The target is the ribonuclease P protein component from Pseudomonadota.

Target sequence: MAPARHGLSKSLRLLAPRDFAAVMKHGLRSRDEYFSIAARPNGLGHARLGLAISRRAAAAAVTRNRLKRQVRESFRHMRNGLASVDLVVMAQPAAAHAPGEQLRASLNRHWERITKQCRESSFH

Starting nanobody, numbered sequentially along the chain: QVQLQESGGGLVQAGGSLRLSCTVSGRISGFSSLGWFRQAAGKGREFVAAMELWNGNTYHTDSVKGRFTISKDSAKNTMYLQMNSLKPEDTAVYYCAHRKNGPISSNGGNYDNWGQGTQVTVSS

A model of the two together, with the target as the first chain:
Amino acid sequence: MAPARHGLSKSLRLLAPRDFAAVMKHGLRSRDEYFSIAARPNGLGHARLGLAISRRAAAAAVTRNRLKRQVRESFRHMRNGLASVDLVVMAQPAAAHAPGEQLRASLNRHWERITKQCRESSFH
Amino acid sequence: QVQLQESGGGLVQAGGSLRLSCTVSGRISGFSSLGWFRQAAGKGREFVAAMELWNGNTYHTDSVKGRFTISKDSAKNTMYLQMNSLKPEDTAVYYCAHRKNGPISSNGGNYDNWGQGTQVTVSS
């Protein structure tokens, strides 16, 4: 089956404003030159994605849509490793002109950092 | 496999203080919450206080707010409940509980692992 335009079912999207706000206020932050990601456990057994790609990060709508597609595709490939986490992805201005390979590498590093929080380890 | 062991319970006069400890052994995730519940004789288990490990956020039920303080010492793999200004109504078996990859919940059914409990008895 060909992928849908946005590529994510409604259950994988962070839609409720209260849930979005909780991630932004209480989430663990991971930042690099291209993206800032807030992550919070949700207790649902699956991950959910929210996007906050502003005109400040990318003025042209076509550029914002390209960034959204890159983030959604990266999330789709990695979501099983993210388990029960709500995520909000914000783009930095540098992402607007970055090649797709650099964007994907950045997102993968973020997913790895967040996945480590889901893994069991010693209490400290 | 995570294991939880409470200690520090006992008999104390009204107005007194106790500090409960919950020693955590085994592996837990960085997105875990740890909580305290209590059960008075003949009553259901009720939420007392909890903390989110990834952000340090805490919540105390209204009846103990200002009197009880939840804290942790990661070097000792231990969570504490400092109980001040104790009242006879605080008499109960106190349990610590662990929720993997989830935020604080007042619903005991959302917790994955439980300690054996420690008795606190407050006499007038």

All structures and binding outcomes here are computed predictions, with no measurements behind them.

## Step 1: I28Y+P103Y

Bearing the I28Y+P103Y mutations, the binder was predicted to bind far less strongly than the starting sequence. In CDR1, Ile28 had rested against target Phe123 and formed a backbone hydrogen bond with target Ser121, while Pro103 in CDR3 had lain against target Asn42. With two bulky tyrosines, no reliable binding pose emerged. Neither mutation could be blamed alone, and the starting design remained the parent sequence.

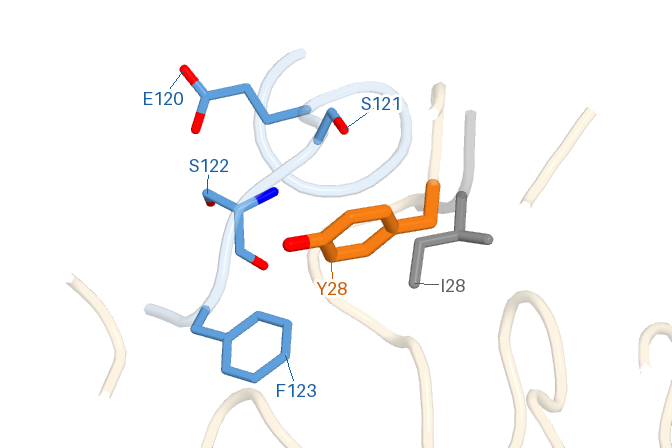
I28Y near target Glu120, Ser121, Ser122 and Phe123, with the old side chain gray, the new one orange and target residues blue. Dashes in these pictures mark polar contacts in a single prediction; the text counts only contacts that most of the models share.

## Step 2: G30H+F31G

In silico, the G30H+F31G variant's affinity declined relative to the parent sequence. Both CDR1 residues had made backbone hydrogen bonds with target Gln117, and Phe31 had nestled among target Leu28, Ala39, Pro41, Val85, Gln117 and Cys118. The variant could not be placed with confidence. Stripping the ring from this largely nonpolar patch may have hurt, but so may the histidine. Both mutations were dropped.

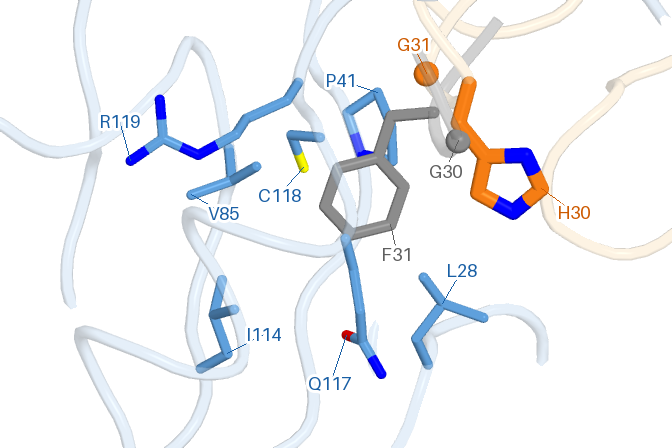
G30H+F31G near target Leu28, Pro41, Val85, Gln117 and Cys118.

## Step 3: I104Y

Checked in silico, I104Y looked like an upgrade. Neither isoleucine nor tyrosine at this CDR3 position touched the target consistently. Elsewhere, binder Lys72 gained contact with target Phe123 and His124, and binder Asn101 gained a backbone hydrogen bond with target Gly43. The benefit was presumably indirect, perhaps through the loop's shape. I104Y entered the parent sequence.

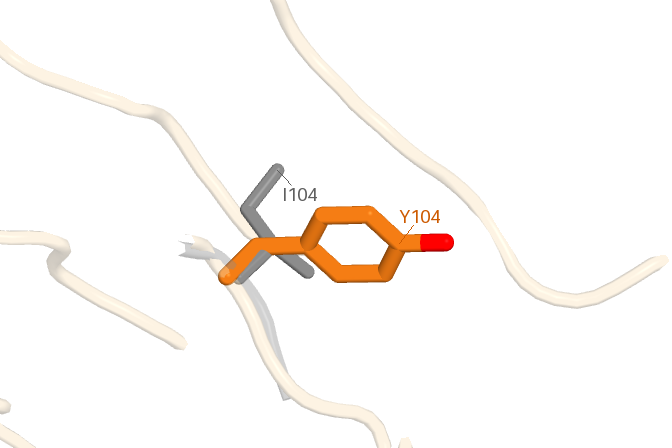
I104Y, with no target residue close enough to be drawn.

## Step 4: F31D

In the F31D variant, predicted recognition of the target was poorer. The small, charged aspartate reached only Pro41 and Cys118 of the target patch that phenylalanine had covered, and its backbone hydrogen bond moved from target Gln117 to Cys118. Nearby contacts shifted too: binder Gly30 gained a backbone bond with target Glu120, while binder Arg27 left target Glu120 and Ser121. In this background, the gains apparently did not repay the lost packing, and Phe31 stayed.

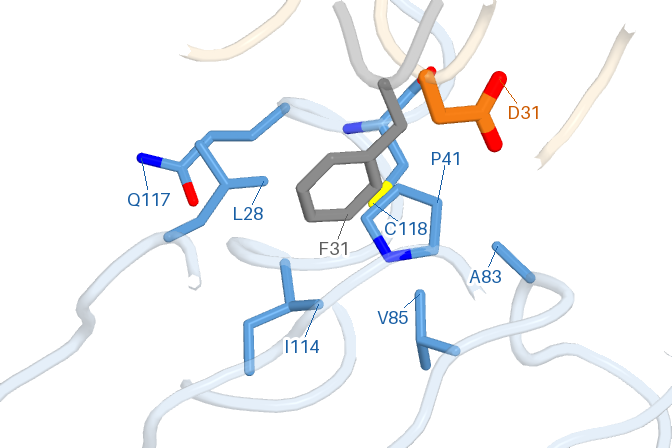
F31D near target Leu28, Pro41, Val85, Gln117 and Cys118.

## Step 5: G30S

Binding-wise, the G30S variant was predicted to be improved. Ser30 preserved the backbone hydrogen bond from CDR1 to target Gln117 and also settled against that residue. Serine offers a small contact surface and is less flexible than glycine, and either property could have helped. G30S joined I104Y in the parent sequence.

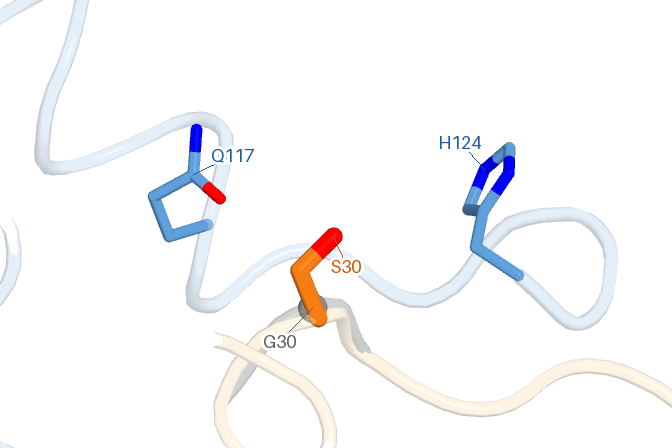
G30S with target Gln117 and His124.

## Step 6: L53D

The binder was altered by L53D, and its modelled grip on the target loosened. Leu53 in CDR2 had leaned on target Phe123, which aspartate only grazed. Packing was also lost between binder Trp54 and target Arg40, and between binder Lys100 and target Glu120. A carboxylate is costly to pull out of water and probably made a poor partner for the nonpolar ring. Leucine was retained.

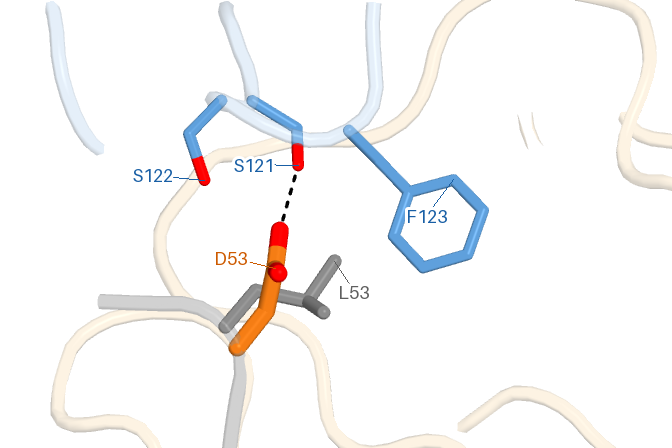
L53D beside target Ser121, Ser122 and Phe123.

## Step 7: I28F

Carrying I28F, the binder was expected to bind less strongly. Like isoleucine, Phe28 contacted target Phe123 and bonded through its backbone to target Ser121. However, binder Lys72 and Ser74 lost hydrogen bonds to the backbone of target His124, although binder Ser30 gained one to target Gln117. The larger ring may have nudged the target's C-terminal tail away from the framework. The mutation was not kept.

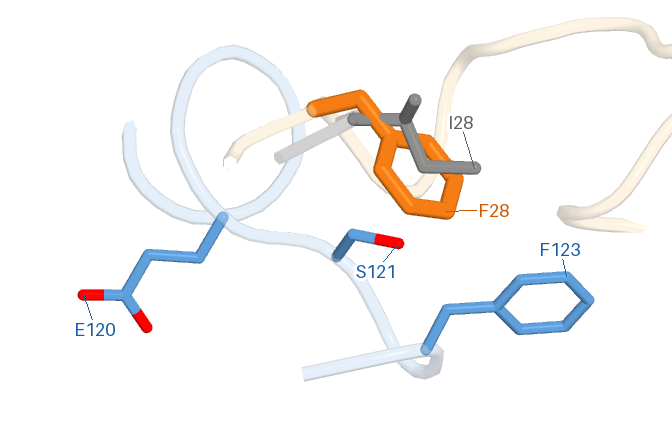
I28F beside target Glu120, Ser121 and Phe123.

## Step 8: F31D+N57A

In silico, the F31D+N57A variant's affinity improved over the parent sequence. Asp31 again traded phenylalanine's broad contact for target Pro41 and Cys118. In CDR2, Asn57 had hydrogen-bonded to target His26, which alanine scarcely reached. CDR1 also changed partners: Ile28 moved its backbone bond from target Ser121 to Ser122, binder Ser29 moved from target Cys118 to Arg119, and binder Ser30 gained a backbone bond with target Cys118.

F31D alone had been unfavorable in step 4, but it now had both Ser30 and Ala57 for company. Either might have made the shifted pairing worthwhile, and no variant separated their effects. Both new mutations were carried forward.

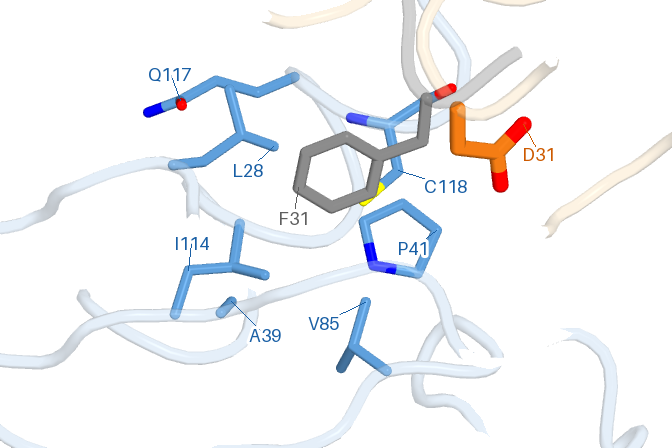
F31D, from the F31D+N57A variant, near target Leu28, Ala39, Pro41, Val85 and Cys118.

## Step 9: L34I

When L34I was checked computationally, it looked like an upgrade. Leu34 in CDR1 had touched target Phe123, whereas isoleucine made no lasting target contact. Instead, Met79 in the binder's framework met that ring. Moving the side chain's branch point may have let Phe123 sit better against the framework, so a lost contact need not be a setback. L34I entered the parent sequence.

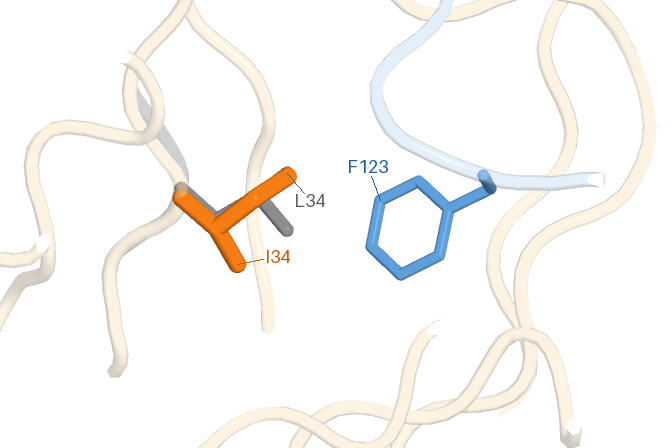
L34I with target Phe123.

## Step 10: P103L

In the P103L variant, computed recognition of the target was far poorer. Binder Pro103 had rested on target Asn42, and with leucine no dependable pose was found. Proline's compact ring restricts the backbone and may have held CDR3 in shape, a reading also consistent with the tyrosine variant of step 1. Proline stayed.

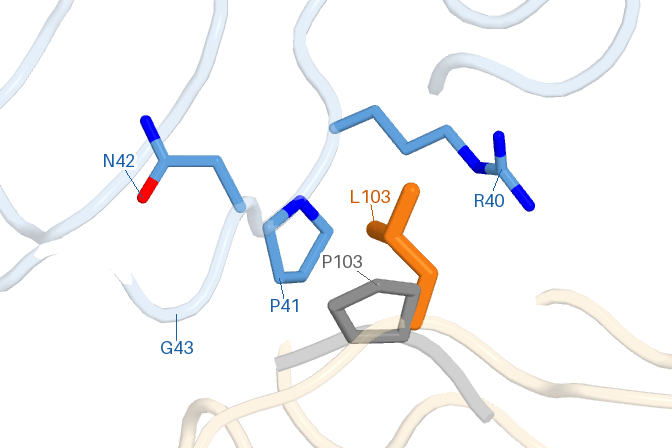
P103L near target Arg40, Pro41, Asn42 and Gly43.

## Step 11: Y59F

In terms of predicted binding, the Y59F variant was essentially unchanged. Tyr59 in CDR2 had only brushed target His26 and Arg40, while phenylalanine lay against His26. Binder Ser30 also gained contact with target Glu120, and binder Ser74 a hydrogen bond with target His124. The hydroxyl seemed dispensable, but the added contacts brought no clear benefit, so the parent sequence kept tyrosine.

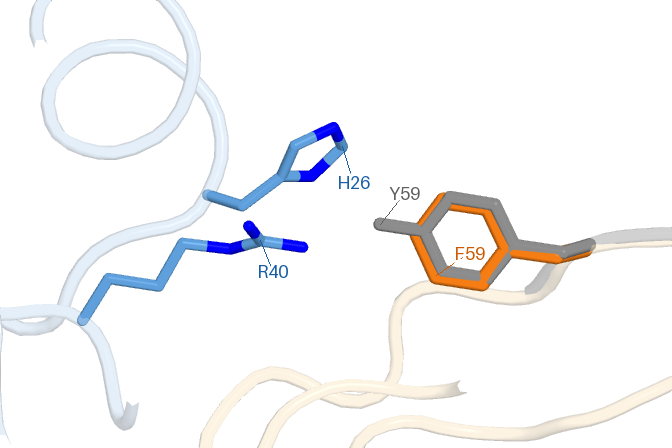
Y59F beside target His26 and Arg40.

## Step 12: G102I

The binder was changed by G102I, and its predicted grip loosened greatly. Gly102 in CDR3 had skimmed target Pro41, Asn42 and Gly43, and the isoleucine variant had no trustworthy pose. A branched side chain may have lacked room there, or disfavored a backbone turn that glycine allowed. The mutation was discarded.

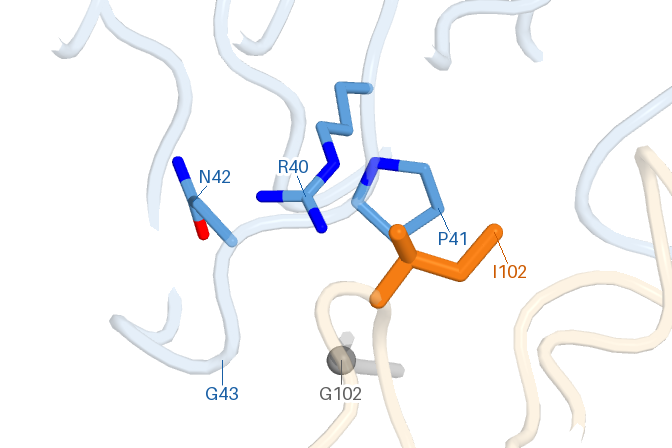
G102I laid onto the parent sequence's pose, near target Arg40, Pro41, Asn42 and Gly43.

## Step 13: S30Y+G102A

Bearing S30Y+G102A, the binder was predicted to bind less strongly. Tyr30 kept the backbone bonds with target Cys118 and Glu120 and lay against target Leu28, Gln117 and Cys118. It lacked, however, the hydrogen bonds from serine's hydroxyl to the target backbone at Gln117 and Cys118. Binder Ala102, like glycine, made only glancing contact. The lost bonds, the added methyl group or both could have been responsible, and neither mutation was kept.

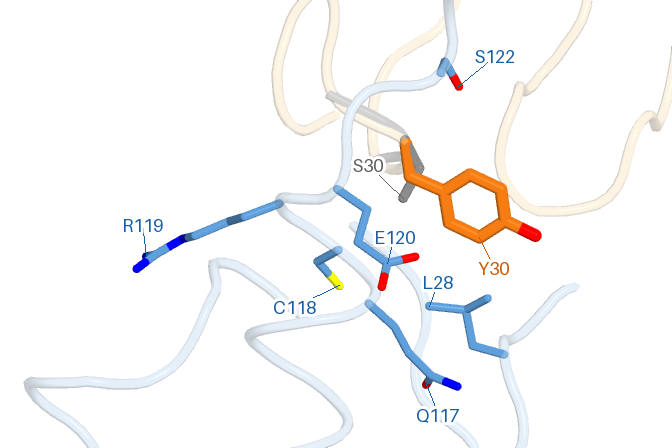
S30Y near target Leu28, Gln117, Cys118 and Glu120.

## Step 14: I28N

In silico, the I28N variant's affinity fell steeply relative to the parent sequence. Binder Ile28 had combined packing against target Phe123 with a backbone bond to target Ser122, and asparagine left no convincing pose. Since asparagine is similar in size but polar, while the larger phenylalanine had also fared worse, this position probably depended on both nonpolar character and shape. Isoleucine remained.

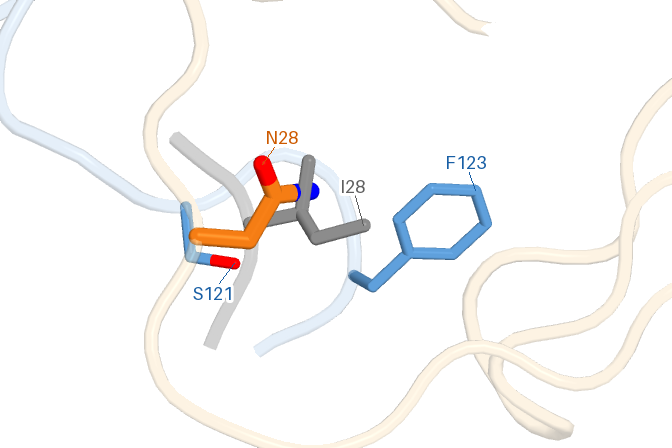
I28N beside target Ser121 and Phe123.

## Step 15: G102F

Checked in silico, G102F looked like a major downgrade. Where binder Gly102 had passed lightly over target Pro41, Asn42 and Gly43, phenylalanine left the complex without a well-defined arrangement. Together with G102I, this suggested that the position could not accommodate bulk, whether aromatic or aliphatic. The parent sequence was unchanged.

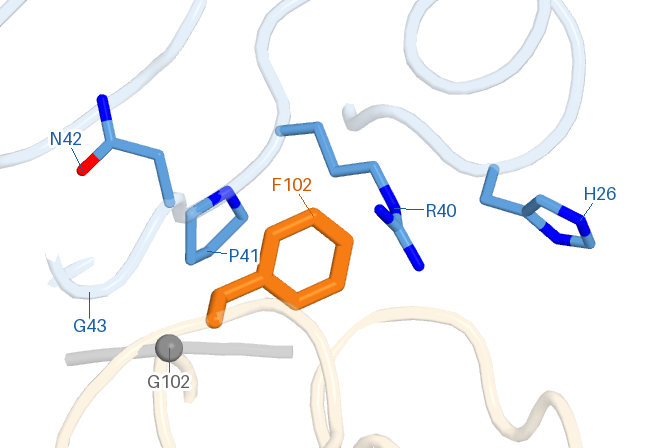
G102F laid onto the parent sequence's pose, near target His26, Arg40, Pro41, Asn42 and Gly43.

## The resulting design

The best design overall was the one reached in step 9, carrying G30S+F31D+L34I+N57A+I104Y. It was predicted to bind far better than the starting nanobody, and its interface was modelled with confidence.

Final sequence: QVQLQESGGGLVQAGGSLRLSCTVSGRISSDSSIGWFRQAAGKGREFVAAMELWNGATYHTDSVKGRFTISKDSAKNTMYLQMNSLKPEDTAVYYCAHRKNGPYSSNGGNYDNWGQGTQVTVSS

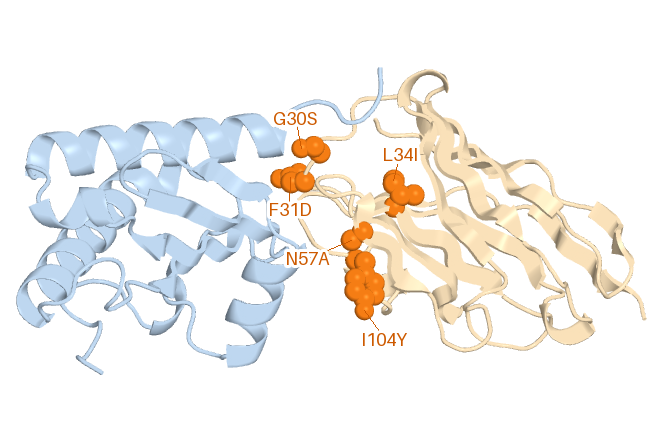
The whole final complex, with the target pale blue, the binder pale orange and side chains that differ from the start as orange spheres.

## What this target wants

The predictions favor a binder that follows the target's C-terminal segment with CDR1 backbone hydrogen bonds and surrounds target Phe123 with well-fitted, largely nonpolar surface. Binder Ile28 did both, joined around the ring by framework Val24, Lys72, Asn77 and Met79. Nearby, they favor a small hydroxyl side chain at binder position 30, isoleucine over leucine at 34, and leucine over aspartate at 53. Asp31 was favored only in the company of Ser30 and Ala57.

On the adjoining surface, binder Glu52 supplied a negative charge for a salt bridge with target Arg40. Binder Trp54 and Asn55 hydrogen-bonded to the backbone of target His26, with the tryptophan ring covering target Leu28 and Pro41, and binder Asn101 paired its backbone with target Gly43. These four binder residues were never varied. In CDR3, the predictions favor tiny Gly102 and rigid Pro103, followed by Tyr104, whose benefit appeared indirect.

They argue against bulk at binder position 102, replacing the proline at 103, aromatic or polar residues at 28, and a negative charge at 53.